# Substitutions in a nanobody modeled against RsfS

The target was the ribosomal silencing factor RsfS from Eubacteriales: MSKISVLEIAAKALNDKKATDLYAVKISDLTIIADYFLLATATSTTHVRALVNAVEEALEKVGIQPHHVEGKATGWILLDYGDTVIHVFTKEAREYYQLERLWNDGEKIDLAKILETAQEAE

The starting nanobody, numbered sequentially along its chain, was: QVQLVESGGGLVQAGGSLRLSCAASGSIFSDALLGWYRQAPGKQRELVATIYGSIVRLYADSVKGRFTISRDNAKNTVYLQMNSLKPEDTAVYYCRHKYFAEGRGYDYWGQGTQVTVSS

All structures here were computed, so every effect on binding is a prediction rather than a measurement.

## Round 1: Y99→L

Y99→L, in CDR3, was strongly disfavored by the calculation. The tyrosine had only grazed target Y96 and Y97, and the variant could not be placed reliably. So little contact did not explain so large a loss, and the starting design remained the baseline.

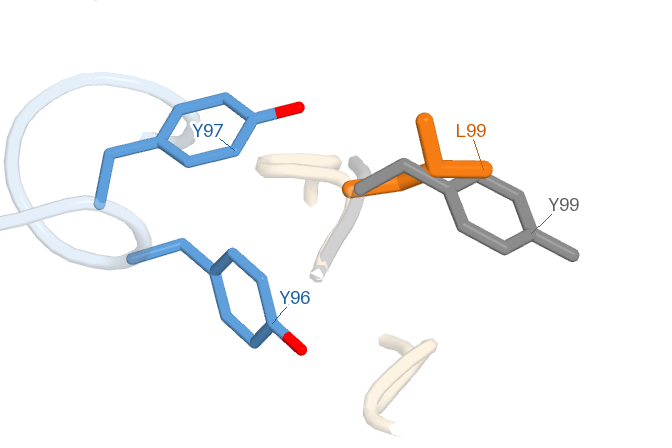
Y99→L is overlaid on the earlier pose near target Y96 and Y97, with the old side chain gray, the new one orange and target residues blue. These views use one predicted model apiece and draw its polar contacts as dashes; some don't hold up in repeat predictions, and the text doesn't count them.

## Round 2: F100→I

With F100→I in CDR3, predicted affinity decreased, and the substitution was dropped. The phenylalanine had rested against target E92, A93, Y96 and Y97, hydrogen-bonding to Y97 through its backbone. The variant's pose was uncertain, but branched isoleucine probably covered this helical patch less well than a flat ring.

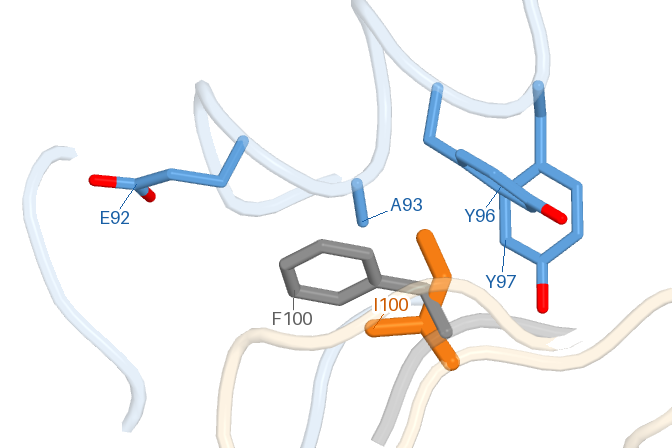
F100→I is overlaid on the earlier pose beside target E92, A93, Y96 and Y97.

## Round 3: Y52→W and Y106→G

Y52→W in CDR2 with Y106→G in CDR3 came out far behind in the prediction. Binder Y52 had packed against target W76 and L78 and hydrogen-bonded to the W76 backbone, while binder Y106 had made a backbone hydrogen bond to target Y96. No dependable pose emerged. Crowding by tryptophan or loosening by glycine could have been responsible, and neither was kept.

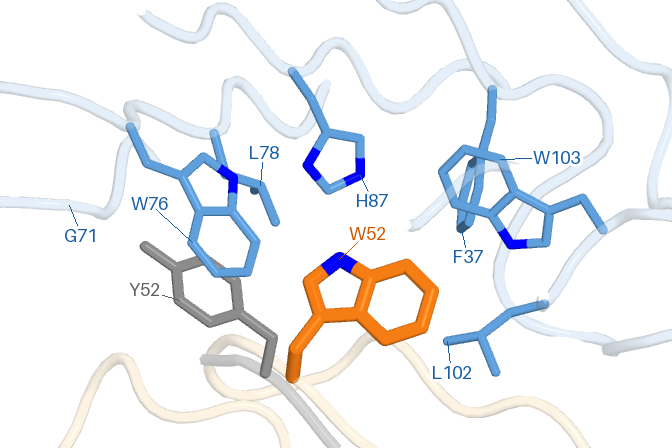
Y52→W is shown among target residues including W76, L78 and H87.

## Round 4: G53→Y

G53→Y in CDR2 was strongly favored by the calculation and became the baseline. Glycine had scarcely reached target E70. Tyrosine lay against E70, G71, W76 and L78 and hydrogen-bonded to the W76 backbone, apparently filling unused space. Neighboring binder Y52 gained a hydrogen bond to target H87, although binder D31 lost contact with target K72.

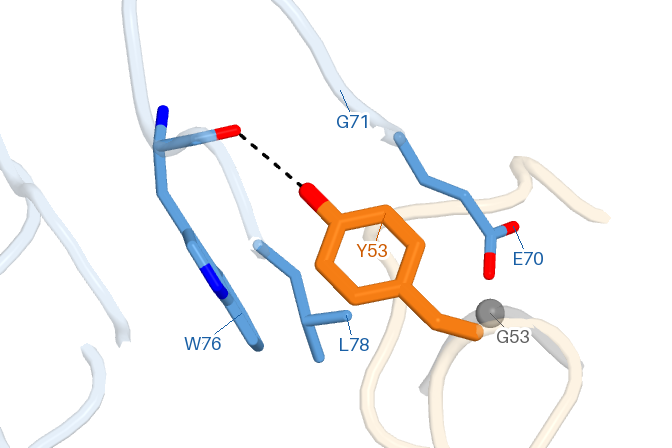
G53→Y is shown with target E70, G71, W76 and L78.

## Round 5: Y99→R and F100→Y

Predicted affinity increased with Y99→R and F100→Y, and both CDR3 substitutions were carried forward. Binder R99 remained peripheral, while Y100 preserved the phenylalanine's packing and backbone hydrogen bond. Elsewhere, binder Y52 reached target W103. These nearly unchanged contacts did not reveal which substitution helped.

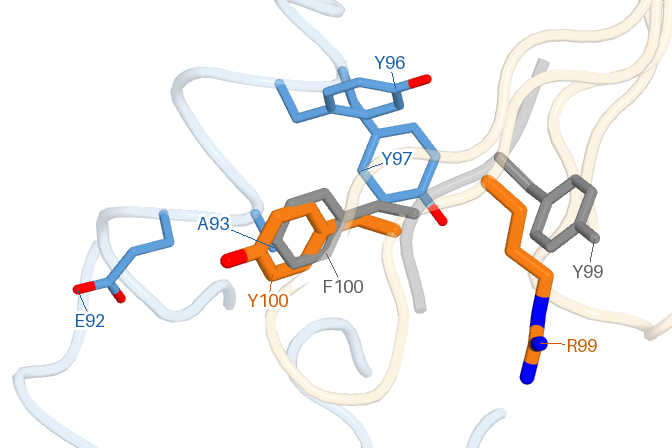
Y99→R and F100→Y are shown beside target E92, A93, Y96 and Y97.

## Round 6: Y52→L and D107→N

Y52→L in CDR2 with D107→N in CDR3 left predicted affinity about level, so the baseline stood. Leucine kept target W76 and L99 and added F37, but gave up L78, W103 and the H87 hydrogen bond. Binder S54 lost its hydrogen bonding to target E70, while binder I55 and V56 gained packing, perhaps in compensation. Either residue at 107 merely brushed target Y96.

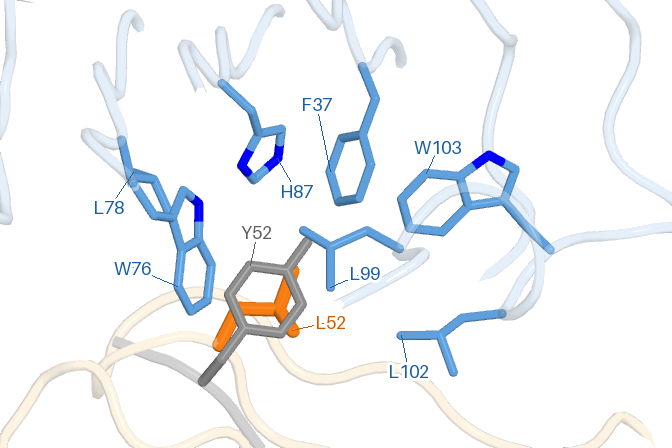
Y52→L is shown among target residues including F37, W76, H87 and L99.

## Round 7: Y52→I

Y52→I alone came out ahead in the prediction and entered the baseline. Of the tyrosine's partners, isoleucine retained only target W76 and L99, and binder S54 again lost its bonding to target E70. Binder I55 gained target H68 and E70, while binder V56 replaced it against target V85. A compact hydrophobic residue may have let CDR2 settle better, although leucine had produced similar shifts without a net gain in its paired round.

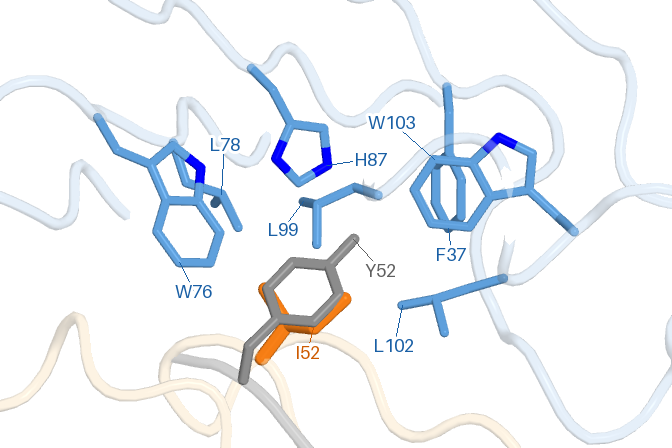
Y52→I is shown among target residues including W76, L78, H87 and L99.

## Round 8: Y53→G and R99→Y

The design reverting Y53→G in CDR2 and R99→Y in CDR3 was expected to be a much weaker binder and was discarded. Glycine surrendered the ring's packing and its hydrogen bond to the target W76 backbone, while position 99 stayed marginal. Binder S54 regained its bonding to target E70. Round 4 suggested that the missing ring mattered most, though the pairing prevented a clean attribution.

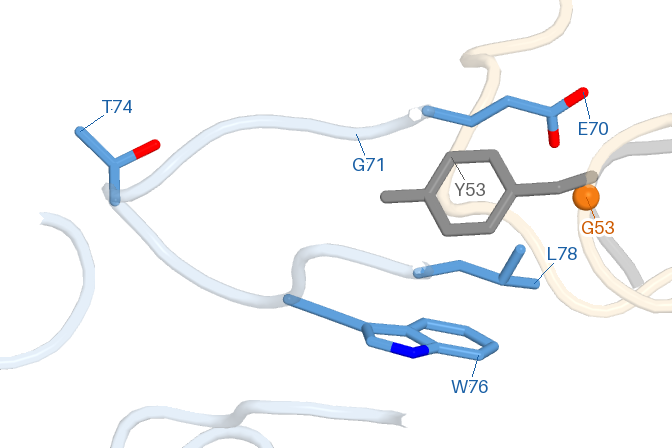
Y53→G is shown with target E70, G71, T74, W76 and L78.

## Round 9: S54→H and R57→I

The calculation favored S54→H with R57→I, and both CDR2 substitutions joined the baseline. Serine had lacked a steady partner, whereas histidine packed against target H68 and hydrogen-bonded to D80. Arginine had skimmed target T31 and I32, whereas isoleucine met F37 and W103 and made a backbone hydrogen bond to W103. Each plausibly suited its surroundings, one polar and one aromatic, but their contributions were not separated.

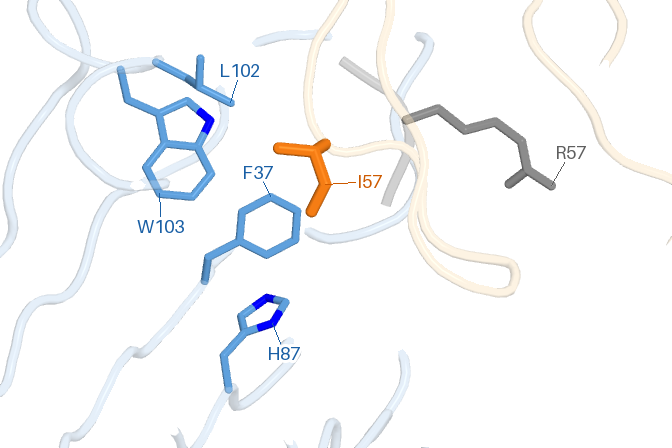
R57→I is shown near target F37, H87, L102 and W103, with the old binder overlaid on the new pose.

## Round 10: V56→W

Predicted affinity decreased sharply with V56→W in CDR2, which was rejected. Valine had packed against target I32. Tryptophan reached target I27, I33, F37, V85 and W103, but the pose shifted: binder I55 and I57 lost F37, and I57 lost its hydrogen bond to W103. The bulky ring apparently won its contacts at its neighbors' expense.

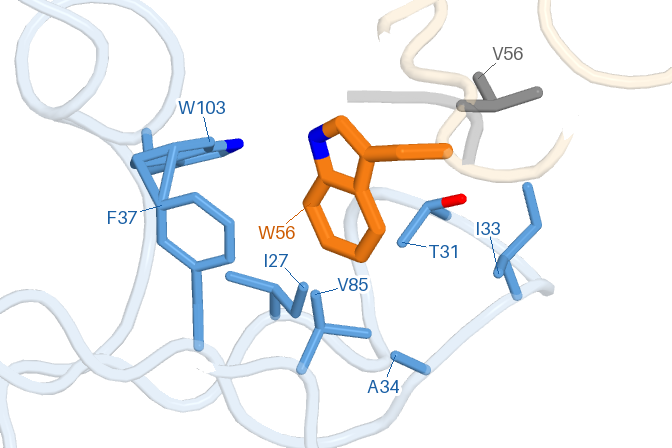
V56→W is shown among target residues including I27, I33, F37, V85 and W103.

## Round 11: L33→P and D107→E

L33→P in CDR1 with D107→E in CDR3 was strongly disfavored by the calculation, leaving the baseline intact. Proline kept leucine's contact with target Y97 and added W76, while glutamate lost aspartate's faint contact with target Y96. These changes did not account for the decline, though proline might have strained the binder's backbone.

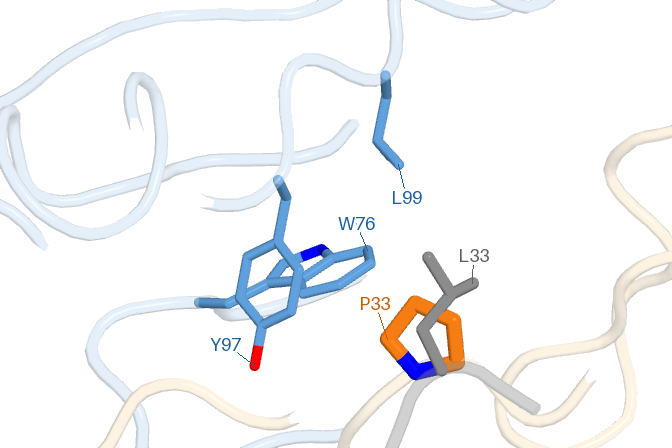
L33→P is shown beside target W76, Y97 and L99.

## Round 12: K98→I and D107→W

The CDR3 pair K98→I and D107→W came out far behind in the prediction and was set aside. Lysine had lain against target Y96, whereas isoleucine touched Y97 instead. Tryptophan hardly engaged Y96, like the aspartate before it. Binder V56 and Y59 also lost target I32, and framework K64 lost target D29, suggesting a disturbance beyond CDR3.

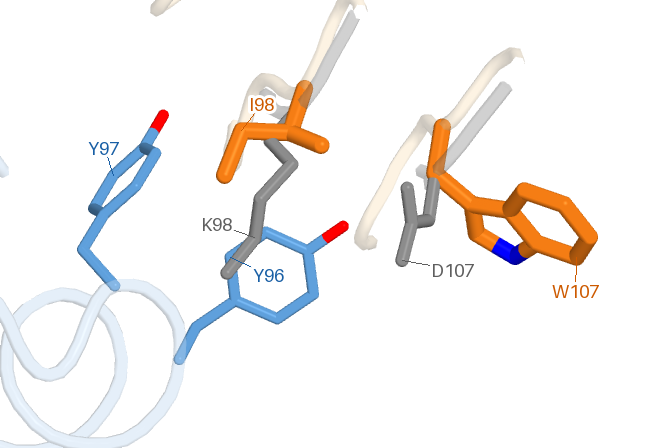
K98→I and D107→W are shown with target Y96 and Y97.

## Round 13: R99→I and Y100→P

With R99→I and Y100→P in CDR3, the design was expected to be a much weaker binder, and neither was retained. Arginine had been peripheral, but tyrosine had covered target E92, A93, Y96 and Y97. The new pose was unreliable. Proline lacks an aromatic ring and a backbone NH, a plausible cause, yet round 1 showed that an aliphatic residue at 99 could be costly alone.

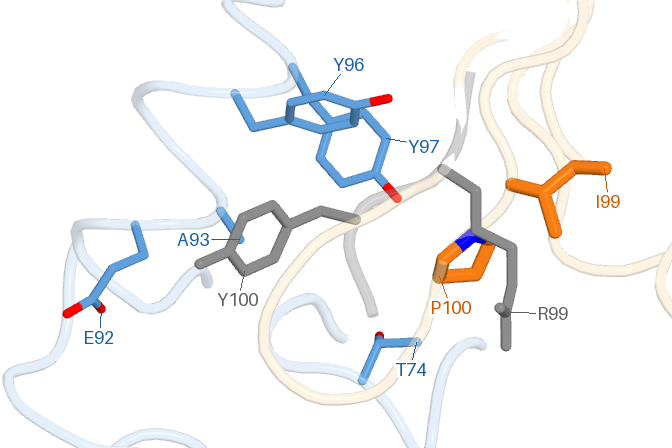
R99→I and Y100→P are shown near target E92, A93, Y96 and Y97.

## Round 14: T50→V

T50→V in CDR2 came out behind in the prediction and was not kept. Threonine had lightly touched target L102, while valine had no steady partner. Binder L33 and I57 actually gained packing, so the contacts left the decline unexplained. The threonine hydroxyl may have helped support the binder's own structure.

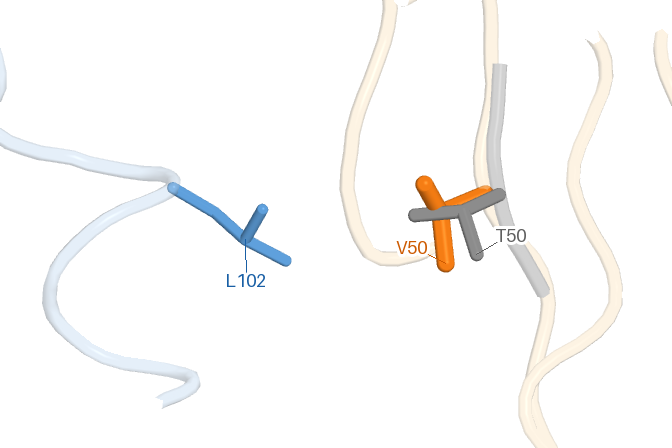
T50→V is shown near target L102.

## Round 15: Y53→N

Y53→N in CDR2 sharply decreased predicted affinity, so tyrosine stayed. In this baseline Y53 packed steadily only against target E70, and asparagine did the same. Contacts alone therefore offered no explanation, but together with the glycine variants, the result suggested that the ring's broad surface mattered.

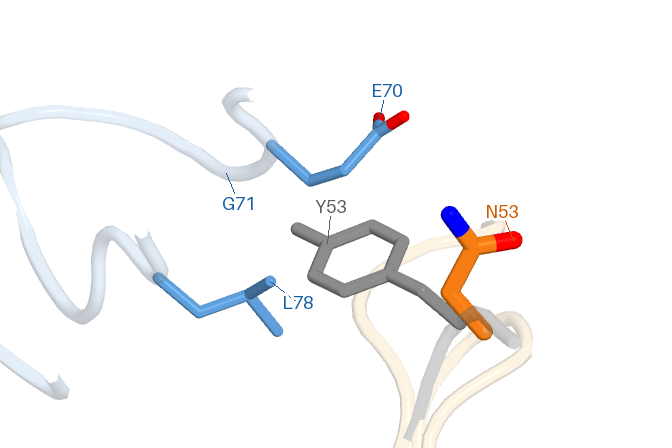
Y53→N is shown with target E70, G71 and L78.

## Round 16: T50→K and L58→I

The calculation strongly disfavored T50→K with L58→I, both in CDR2, and the baseline was unchanged. Threonine had grazed target L102, and leucine had lightly touched target I32, L102 and W103. The variant had no trustworthy pose. A charge beside this hydrophobic surface may have been costly, though altered branching at 58 could also have contributed.

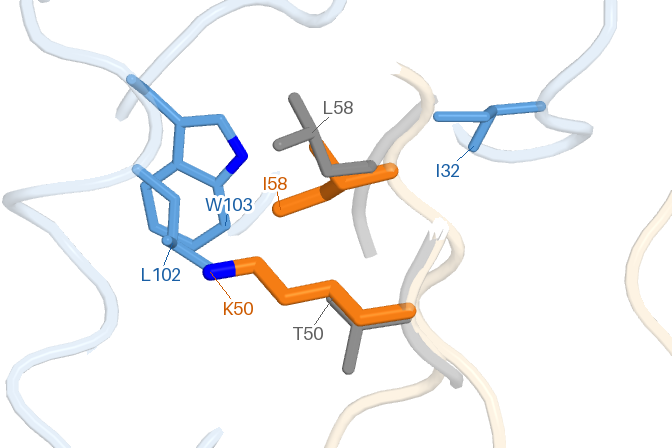
T50→K and L58→I are overlaid on the earlier pose near target I32, L102 and W103.

## The resulting design

The best design was the baseline from round 9, carrying Y52→I, G53→Y, S54→H, R57→I, Y99→R and F100→Y. It had a confidently modeled interface and was expected to be a much stronger binder than the starting nanobody.

Its sequence was: QVQLVESGGGLVQAGGSLRLSCAASGSIFSDALLGWYRQAPGKQRELVATIIYHIVILYADSVKGRFTISRDNAKNTVYLQMNSLKPEDTAVYYCRHKRYAEGRGYDYWGQGTQVTVSS

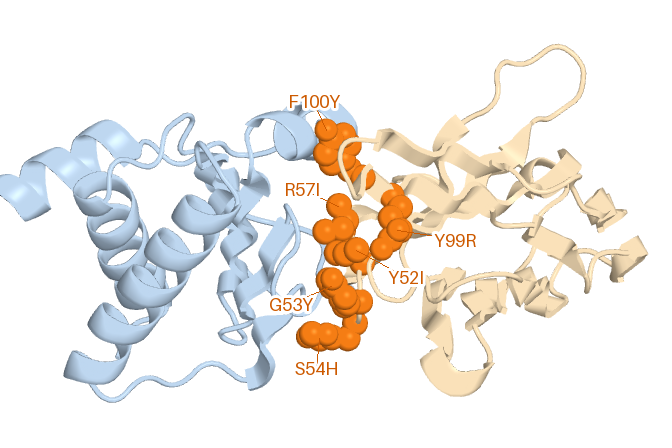
The final complex is shown with the target pale blue, the binder pale orange and the substituted side chains as orange spheres.

## What the predictions favored against RsfS

CDR2 carried much of the modeled interface. The predictions favored compact hydrophobic residues at binder positions 52, 55, 56 and 57, facing target W76, L78, V85, I32, F37 and W103, and a tyrosine at 53 beside target E70. Histidine at 54, favored together with I57, supplied a polar partner for target D80.

On the target's helical patch at E92, A93, Y96 and Y97, the calculation preferred an aromatic residue at binder position 100, supported by binder L33, K98 and the Y106 backbone. Threonine at 50 and arginine or tyrosine at 99 were worth preserving despite their sparse contacts.

The predictions argued against a small residue at 53, tryptophan at 56 and aliphatic residues at 99 or 100. Prolines at 33 or 100, tryptophan at 52 and lysine at 50 were also suspect, though tested only in pairs. Added contacts were no guarantee of a predicted gain, especially when they displaced those of neighboring residues.